The target is ethanolamine utilization protein EutQ from Alphaproteobacteria.

Target sequence: MSDAKKYDGNAIDLTVKEGGGGNVVATVNCAISNKLGGGIGVFENCHIPWTVTYDEIIYGLKGTMEIHTEEGIHTVGAGDIMWLPAGTELIYVANEAAKFFFAVAPCTESKAGQSTVVHTPVPPEPKS

Starting nanobody, numbered sequentially along the chain: EVQLVESGGGLVQAGGSLRLSCVASGIIFEGLQLAWYRQPPGNERDWVATIWNRVKVYADSVKGRFTVSRDNAKNTLYLQMNSLEPEDTATYYCWDYNNKIWGQGTLVTVSS

All structures here are computer models, and every effect on binding is predicted from them rather than measured.

## Mutant 1: positions 54 and 55

Arg54Tyr and Val55Pro, both in the binder's CDR2, are together predicted to be very harmful. In the starting design, Arg54 forms a salt bridge with the target's Glu70, while Val55 nestles among target residues His68, Thr69, Glu89, Leu90 and Ile91. The mutant cannot be placed reliably on the target. Tyrosine removes the positive charge and proline restricts the backbone, so either could be responsible. The starting design remains the current lead.

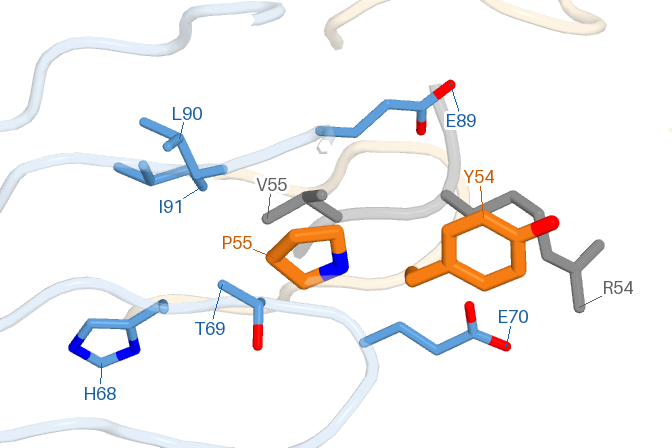
Arg54Tyr and Val55Pro near the target's His68, Glu70, Glu89 and Ile91, with old side chains gray, new ones orange and target residues blue. The close-ups each come from a single predicted structure, whose polar contacts are dashed; some don't hold up in repeat predictions, and the text doesn't count them.

## Mutant 2: positions 53 and 95

Pairing Asn53Lys in CDR2 with Trp95Tyr in CDR3 is predicted to be helpful. Asn53 hydrogen-bonds to the target's Glu89, and lysine turns that into a salt bridge. Trp95 rests on the target's Pro124, whereas the smaller tyrosine only grazes Pro121. The new charge pair is the more obvious explanation, although the two substitutions arrive together. Both enter the current lead.

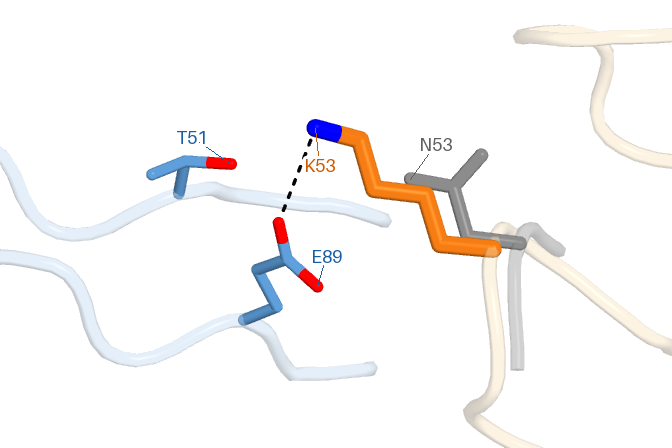
Asn53Lys beside the target's Thr51 and Glu89.

## Mutant 3: positions 54, 95 and 97

Arg54Lys, Tyr95Phe and Tyr97Trp are predicted to be harmless as a set, with no clear gain. Lys54 still touches the target's Glu70 but loses the salt bridge, and Phe95 brushes the target's Pro123 instead of Pro121. In CDR3, Tyr97 lies against the target's Pro121, while the broader tryptophan covers Thr120 through Pro123. The binder's Trp102 also reaches the target's Pro126. Extra packing may offset the lost charge pair. None is kept.

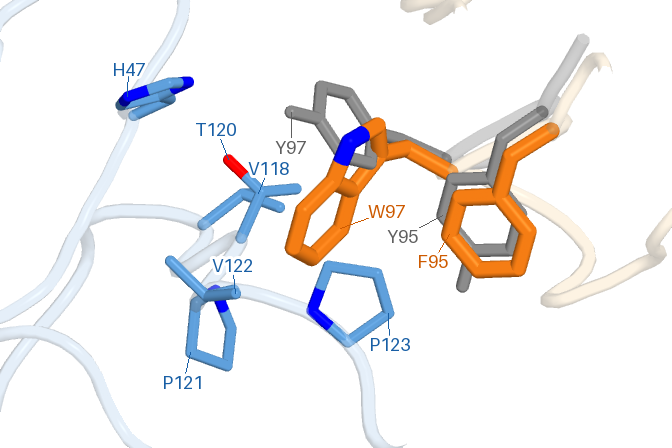
Tyr95Phe and Tyr97Trp by the target's Thr120, Pro121, Val122 and Pro123.

## Mutant 4: positions 53 and 57

A strongly harmful effect is predicted for Lys53Tyr with Val57Phe. The current lead has Lys53 paired with the target's Glu89, and Val57, also in CDR2, against the target's His68, Ile91 and Val93. With aromatic rings at both positions, the model finds no dependable binding arrangement. Lost charge or crowding could explain this, and both substitutions are dropped.

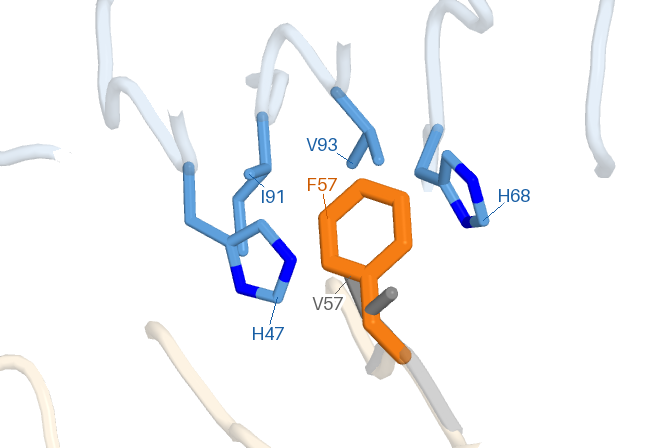
Val57Phe near the target's His47, His68, Ile91 and Val93, with the mutant laid onto the earlier design's pose.

## Mutant 5: position 53

On its own, Lys53Gln is predicted to be harmful. Glutamine still lies against the target's Glu89 but, being neutral, cannot form a salt bridge. The binder's neighboring Trp52 also loses touch with the target's Trp50, Thr51 and Glu89. Lysine therefore seems to supply charge and help seat the loop at this stage, and it stays.

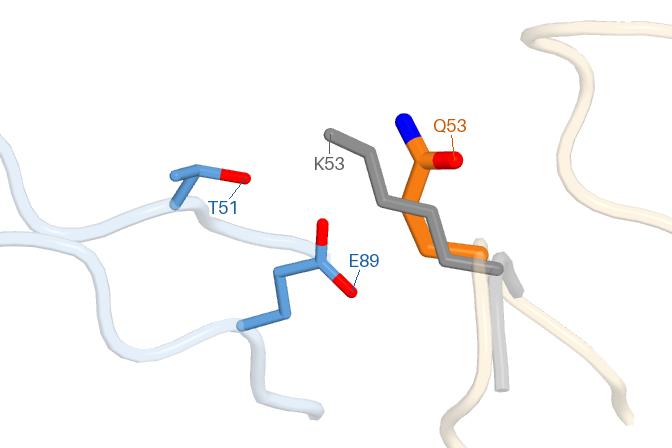
Lys53Gln with the target's Thr51 and Glu89.

## Mutant 6: positions 54 and 95

Arg54His combined with Tyr95Phe is predicted to be harmful. Histidine, shorter and mostly uncharged, touches the target's Glu70 without a salt bridge. Phe95 gives up tyrosine's light contact with the target's Pro121 and finds no lasting replacement. Mutant 3 has similar losses without a net cost, perhaps because Trp97 compensates there. The current lead is unchanged.

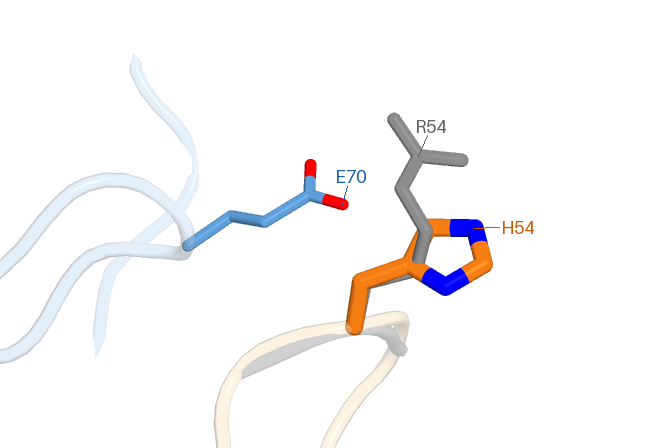
Arg54His next to the target's Glu70.

## Mutant 7: position 57

The single substitution Val57Thr is predicted to be helpful. Threonine is about the size of valine but carries a hydroxyl, and it hydrogen-bonds to the target's His68. It also trades contact with the target's Ile91 and Val93 for Ile73.

The binder settles into a different position. Its Gln33 reaches the target's Ile91, its Trp47 moves from the target's His47 to His68, and its Arg54 gains a backbone hydrogen bond with the target's Glu89. These gains apparently outweigh the loss of the Lys53 salt bridge and of Trp52's contact with the target's Thr51. Thr57 joins the current lead.

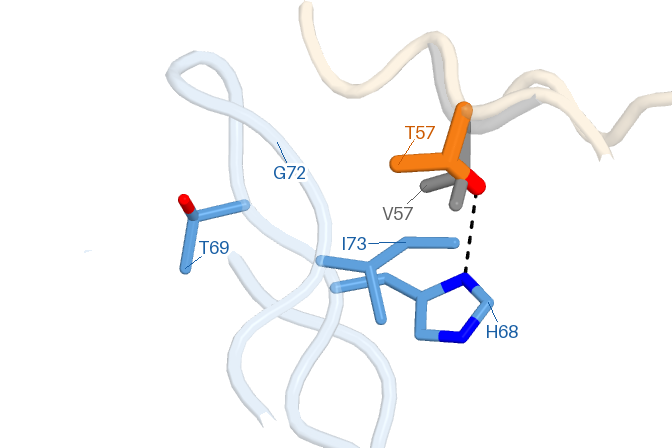
Val57Thr among the target's His68, Thr69, Gly72 and Ile73, with the old binder laid onto the new pose.

## Mutant 8: positions 33 and 50

Gln33Met in CDR1 and Thr50Leu in CDR2 are jointly predicted to be very harmful. Gln33 touches the target's Pro49 and Ile91, but methionine keeps only Pro49. Thr50 skims the target's Ile91, whereas leucine leans on His47. The Lys53 salt bridge returns, yet several gains of mutant 7 disappear: binder Trp47 leaves His68, Thr57 leaves Ile73, and Arg54 loses its backbone hydrogen bond. The pair seems to pull the binder back toward its earlier fit, so the current lead stands.

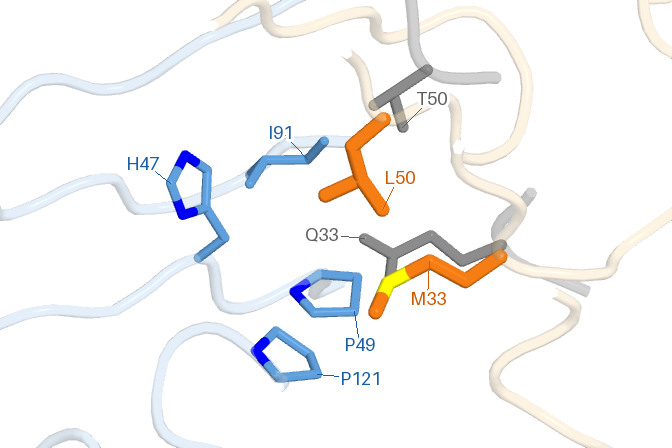
Gln33Met and Thr50Leu near the target's His47, Pro49 and Ile91.

## Mutant 9: positions 53 and 97

For Lys53Arg with Tyr97Thr, the predicted effect is severely harmful. In the current lead, Lys53 hydrogen-bonds to the target's Thr51 and lies along Glu89, while Tyr97 contacts the target's His47, Pro121 and Pro123. The mutant yields no trustworthy complex. Arginine preserves the charge with a bulkier tip, and threonine is probably too short to replace the ring, but their effects cannot be separated. Neither is retained.

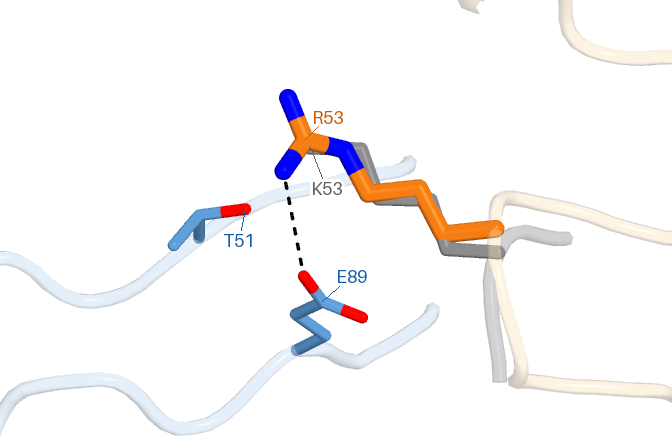
Lys53Arg near the target's Thr51 and Glu89.

## Mutant 10: position 50

Thr50Leu alone is predicted to be very harmful. Leucine presses against the target's His47 and Ile91, making more contact than threonine, but the binder moves. Its Gln33 and Trp52 both lose the target's Ile91, and its Trp47 swings from the target's His68 back to His47. The restored Lys53 salt bridge does not make up for this. In these surroundings, the larger side chain appears to displace its neighbors, and the current lead keeps threonine.

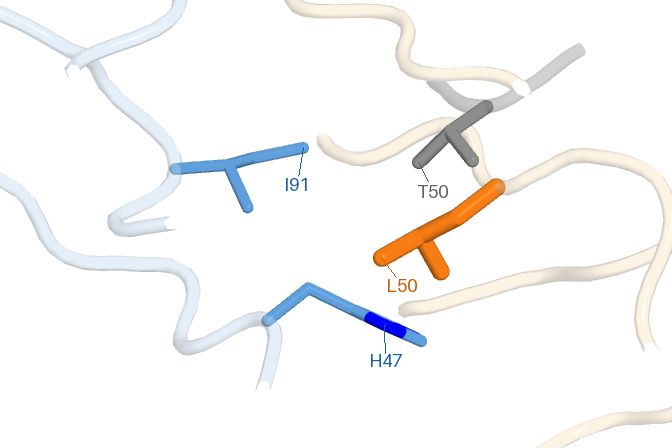
Thr50Leu against the target's His47 and Ile91.

## Mutant 11: positions 33, 50 and 58

Together, Gln33Met, Thr50Leu and Tyr58Val are predicted to be helpful. Met33 keeps glutamine's contacts with the target's Pro49 and Ile91 and adds His47 and Val118, a largely nonpolar patch suited to its flexible side chain. Leu50 now sits against the target's His68 and Ile91. The binder's Tyr37 and Tyr95 gain packing with the target's Pro121, and Tyr97 hydrogen-bonds to the target's His47.

The only difference from mutant 8 is Tyr58Val, so it accounts for the reversal in this background. Its own contacts do not explain why, since tyrosine and valine both just graze the target's Ile73. Perhaps removing the ring lets Met33 and Leu50 settle differently. All three substitutions pass into the current lead.

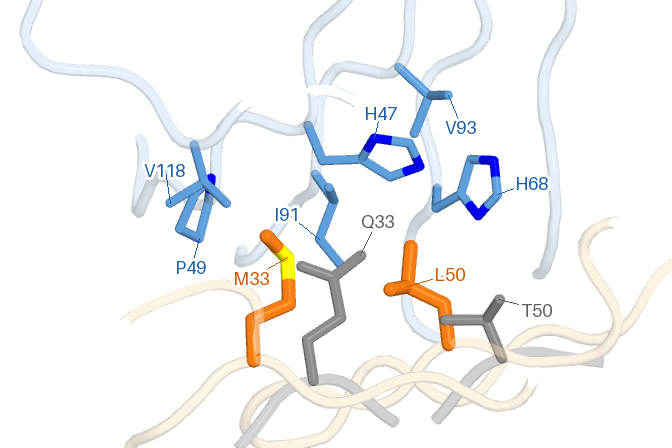
Gln33Met and Thr50Leu among the target's His47, Pro49, His68, Ile91 and Val118.

## Mutant 12: position 53

Lys53Tyr, this time by itself, is predicted to be strongly harmful. Both side chains touch the target's Glu89, and lysine has no salt bridge to lose in the current lead. The losses lie elsewhere: the binder's Arg54 gives up its backbone hydrogen bond with Glu89, and Tyr37 and Tyr97 come away from the target's Pro121. A rigid, neutral ring probably fits this spot poorly enough to disturb distant contacts. Lys53 stays.

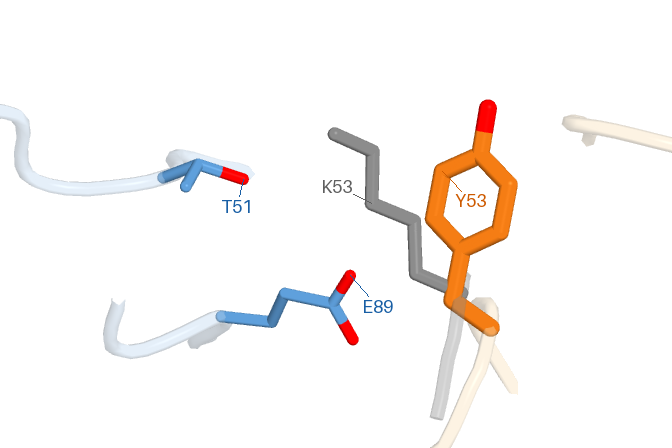
Lys53Tyr alongside the target's Thr51 and Glu89.

## Mutant 13: positions 33, 50 and 57

The combination of Met33Ile, Leu50Ile and Thr57Ile is predicted to be very harmful. Of methionine's target partners, Ile33 retains only Pro49. Ile50 exchanges the target's His68 and Ile91 for His47, and Ile57 still touches His68 but cannot hydrogen-bond to it through its side chain.

The binder repositions, regaining the Lys53 salt bridge while losing Arg54's backbone hydrogen bond and Trp47's hold on the target's His68 and Ile73. Shape and the missing hydroxyl seem to matter more than hydrophobicity, though no single substitution can be blamed. All are discarded.

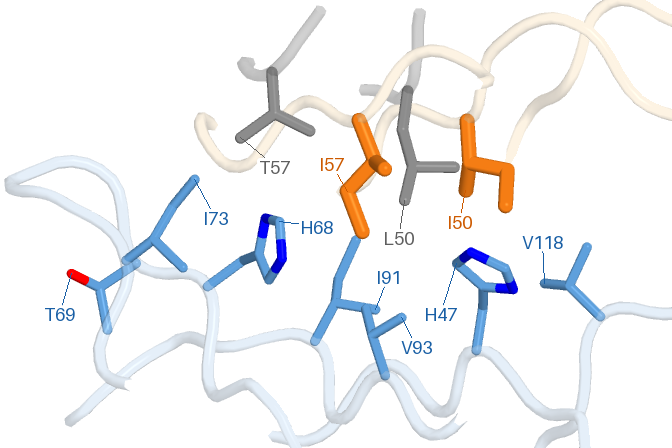
Leu50Ile and Thr57Ile near the target's His47, His68, Ile73 and Ile91.

## Mutant 14: position 34

Leu34Phe in CDR1 is predicted to be harmless, leaving binding about where it was. Neither side chain makes persistent contact with the target, which probably explains the indifference. The current lead keeps leucine.

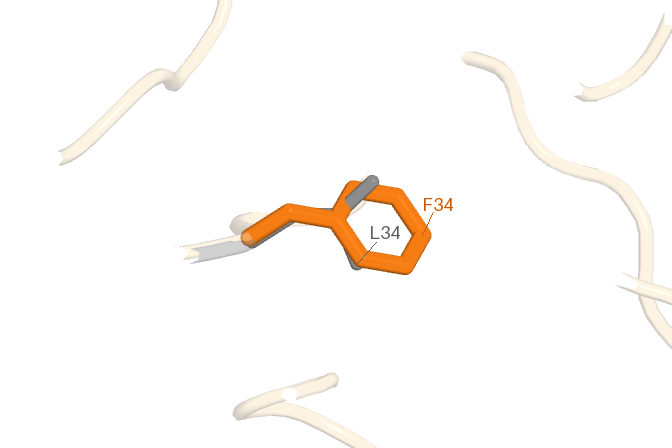
Leu34Phe, with no target residue close enough to be drawn.

## Mutant 15: positions 53, 54 and 55

Changing CDR2 through Lys53Tyr, Arg54Ser and Val55Ile is predicted to be highly harmful. Tyr53 loses the target's Glu89. Arg54 in the current lead forms salt bridges with the target's Glu70 and Glu89, plus its backbone hydrogen bond, whereas serine merely touches Glu70. Ile55 keeps most of valine's target partners, swapping Glu89 for Leu90.

As the binder moves, Met33, Tyr37 and Leu50 lose the target's Val118, Pro121 and His68, respectively. Stripping positive charge from a loop facing glutamates is a plausible cause, but Lys53Tyr alone is already very costly in the predictions. None is adopted.

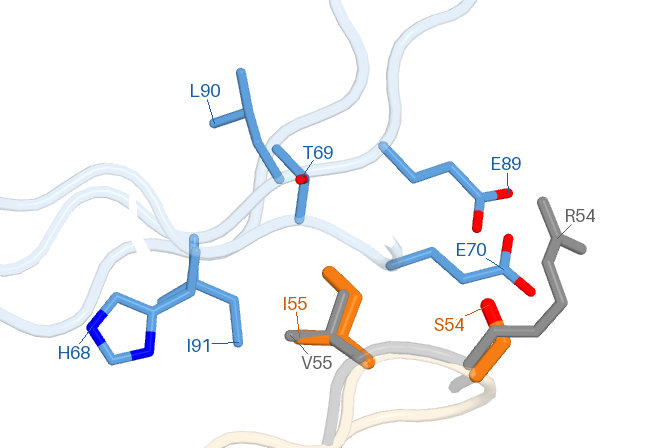
Arg54Ser and Val55Ile by the target's His68, Glu70, Glu89 and Ile91, with the old binder laid onto the new pose.

## Mutant 16: positions 50 and 52

Leu50Asp with Trp52Ile is predicted to be harmful. Asp50 hydrogen-bonds to the target's His47 and keeps Ile91, but leaves His68. In CDR2, Trp52 spreads across the target's Pro49, Trp50, Glu89, Leu90 and Ile91, while isoleucine reaches only Ile91. The binder's Met33, Trp47 and Thr57 also shed contacts. The new hydrogen bond likely cannot repay so much lost packing, and the current lead is retained.

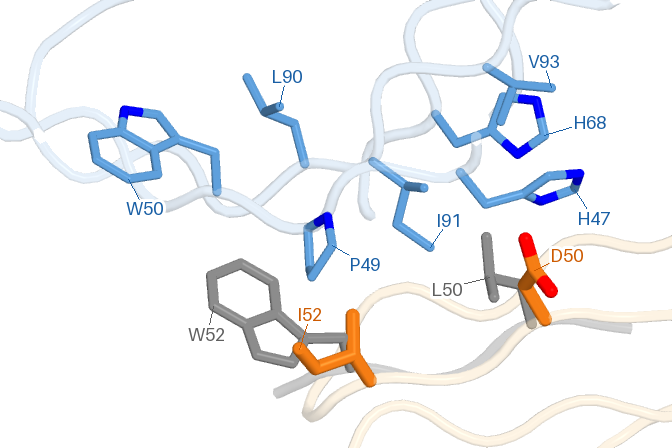
Leu50Asp and Trp52Ile near the target's His47, Pro49, Trp50, His68 and Ile91.

## Mutant 17: position 30

A harmless, essentially neutral effect is predicted for Glu30Asp in CDR1. The substitution preserves the charge, and neither side chain consistently reaches the target. The binder's Met33 and Tyr37 lose the target's Val118 and Pro121, respectively, without an evident cost. Glu30 stays.

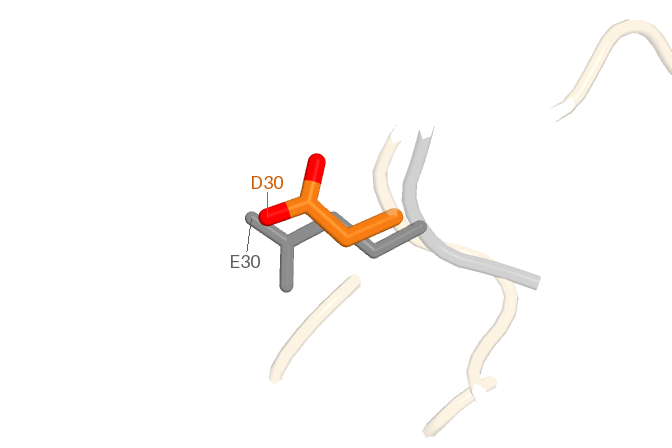
Glu30Asp, which has no target residue near enough to show.

## The best design

Mutant 11 is the best overall, carrying Gln33Met, Thr50Leu, Asn53Lys, Val57Thr, Tyr58Val and Trp95Tyr. It is predicted to bind far better than the starting nanobody, with a confidently modelled interface.

Final sequence: EVQLVESGGGLVQAGGSLRLSCVASGIIFEGLMLAWYRQPPGNERDWVALIWKRVKTVADSVKGRFTVSRDNAKNTLYLQMNSLEPEDTATYYCYDYNNKIWGQGTLVTVSS

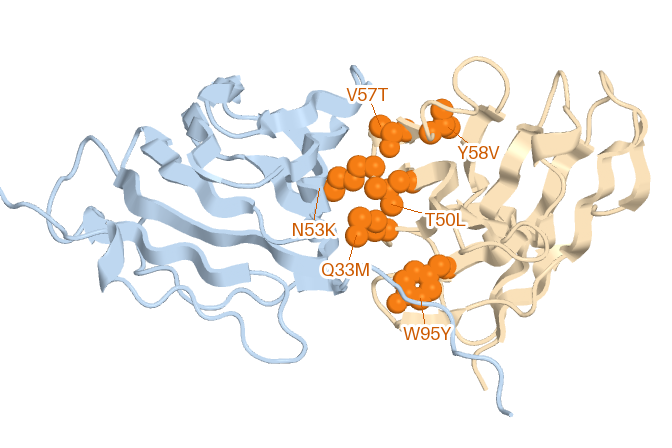
The whole final complex, with the target pale blue, the binder pale orange and side chains that differ from the start as orange spheres.

## What EutQ wants from a binder

The predictions favor nonpolar cover over the target's strands around Pro49, His68 and Ile91. The binder supplies this with a broad aromatic at 52, a compact valine at 55, a flexible methionine at 33 and leucine at 50. The last two are favored only in company with Val58. A small hydroxyl-bearing residue at 57 hydrogen-bonds to the target's His68, with the binder's Trp47 lying alongside.

Facing the target's Glu70 and Glu89, the models prefer long, positive side chains: arginine at binder position 54 and lysine at 53. The target's Pro121, Pro123 and Pro124 are met mainly by aromatics, namely the binder's Tyr37, Tyr95, Tyr97 and Trp102.

The predictions argue against tyrosine or glutamine at 53, and against Leu50 while Tyr58 remains. Combinations that remove Arg54's charge, shrink Trp52 or Tyr97, or put a large nonpolar residue at 57 also fare poorly, although individual blame is uncertain. Restoring the Lys53 salt bridge is not favored when it costs the packing around the target's His68 and Ile91.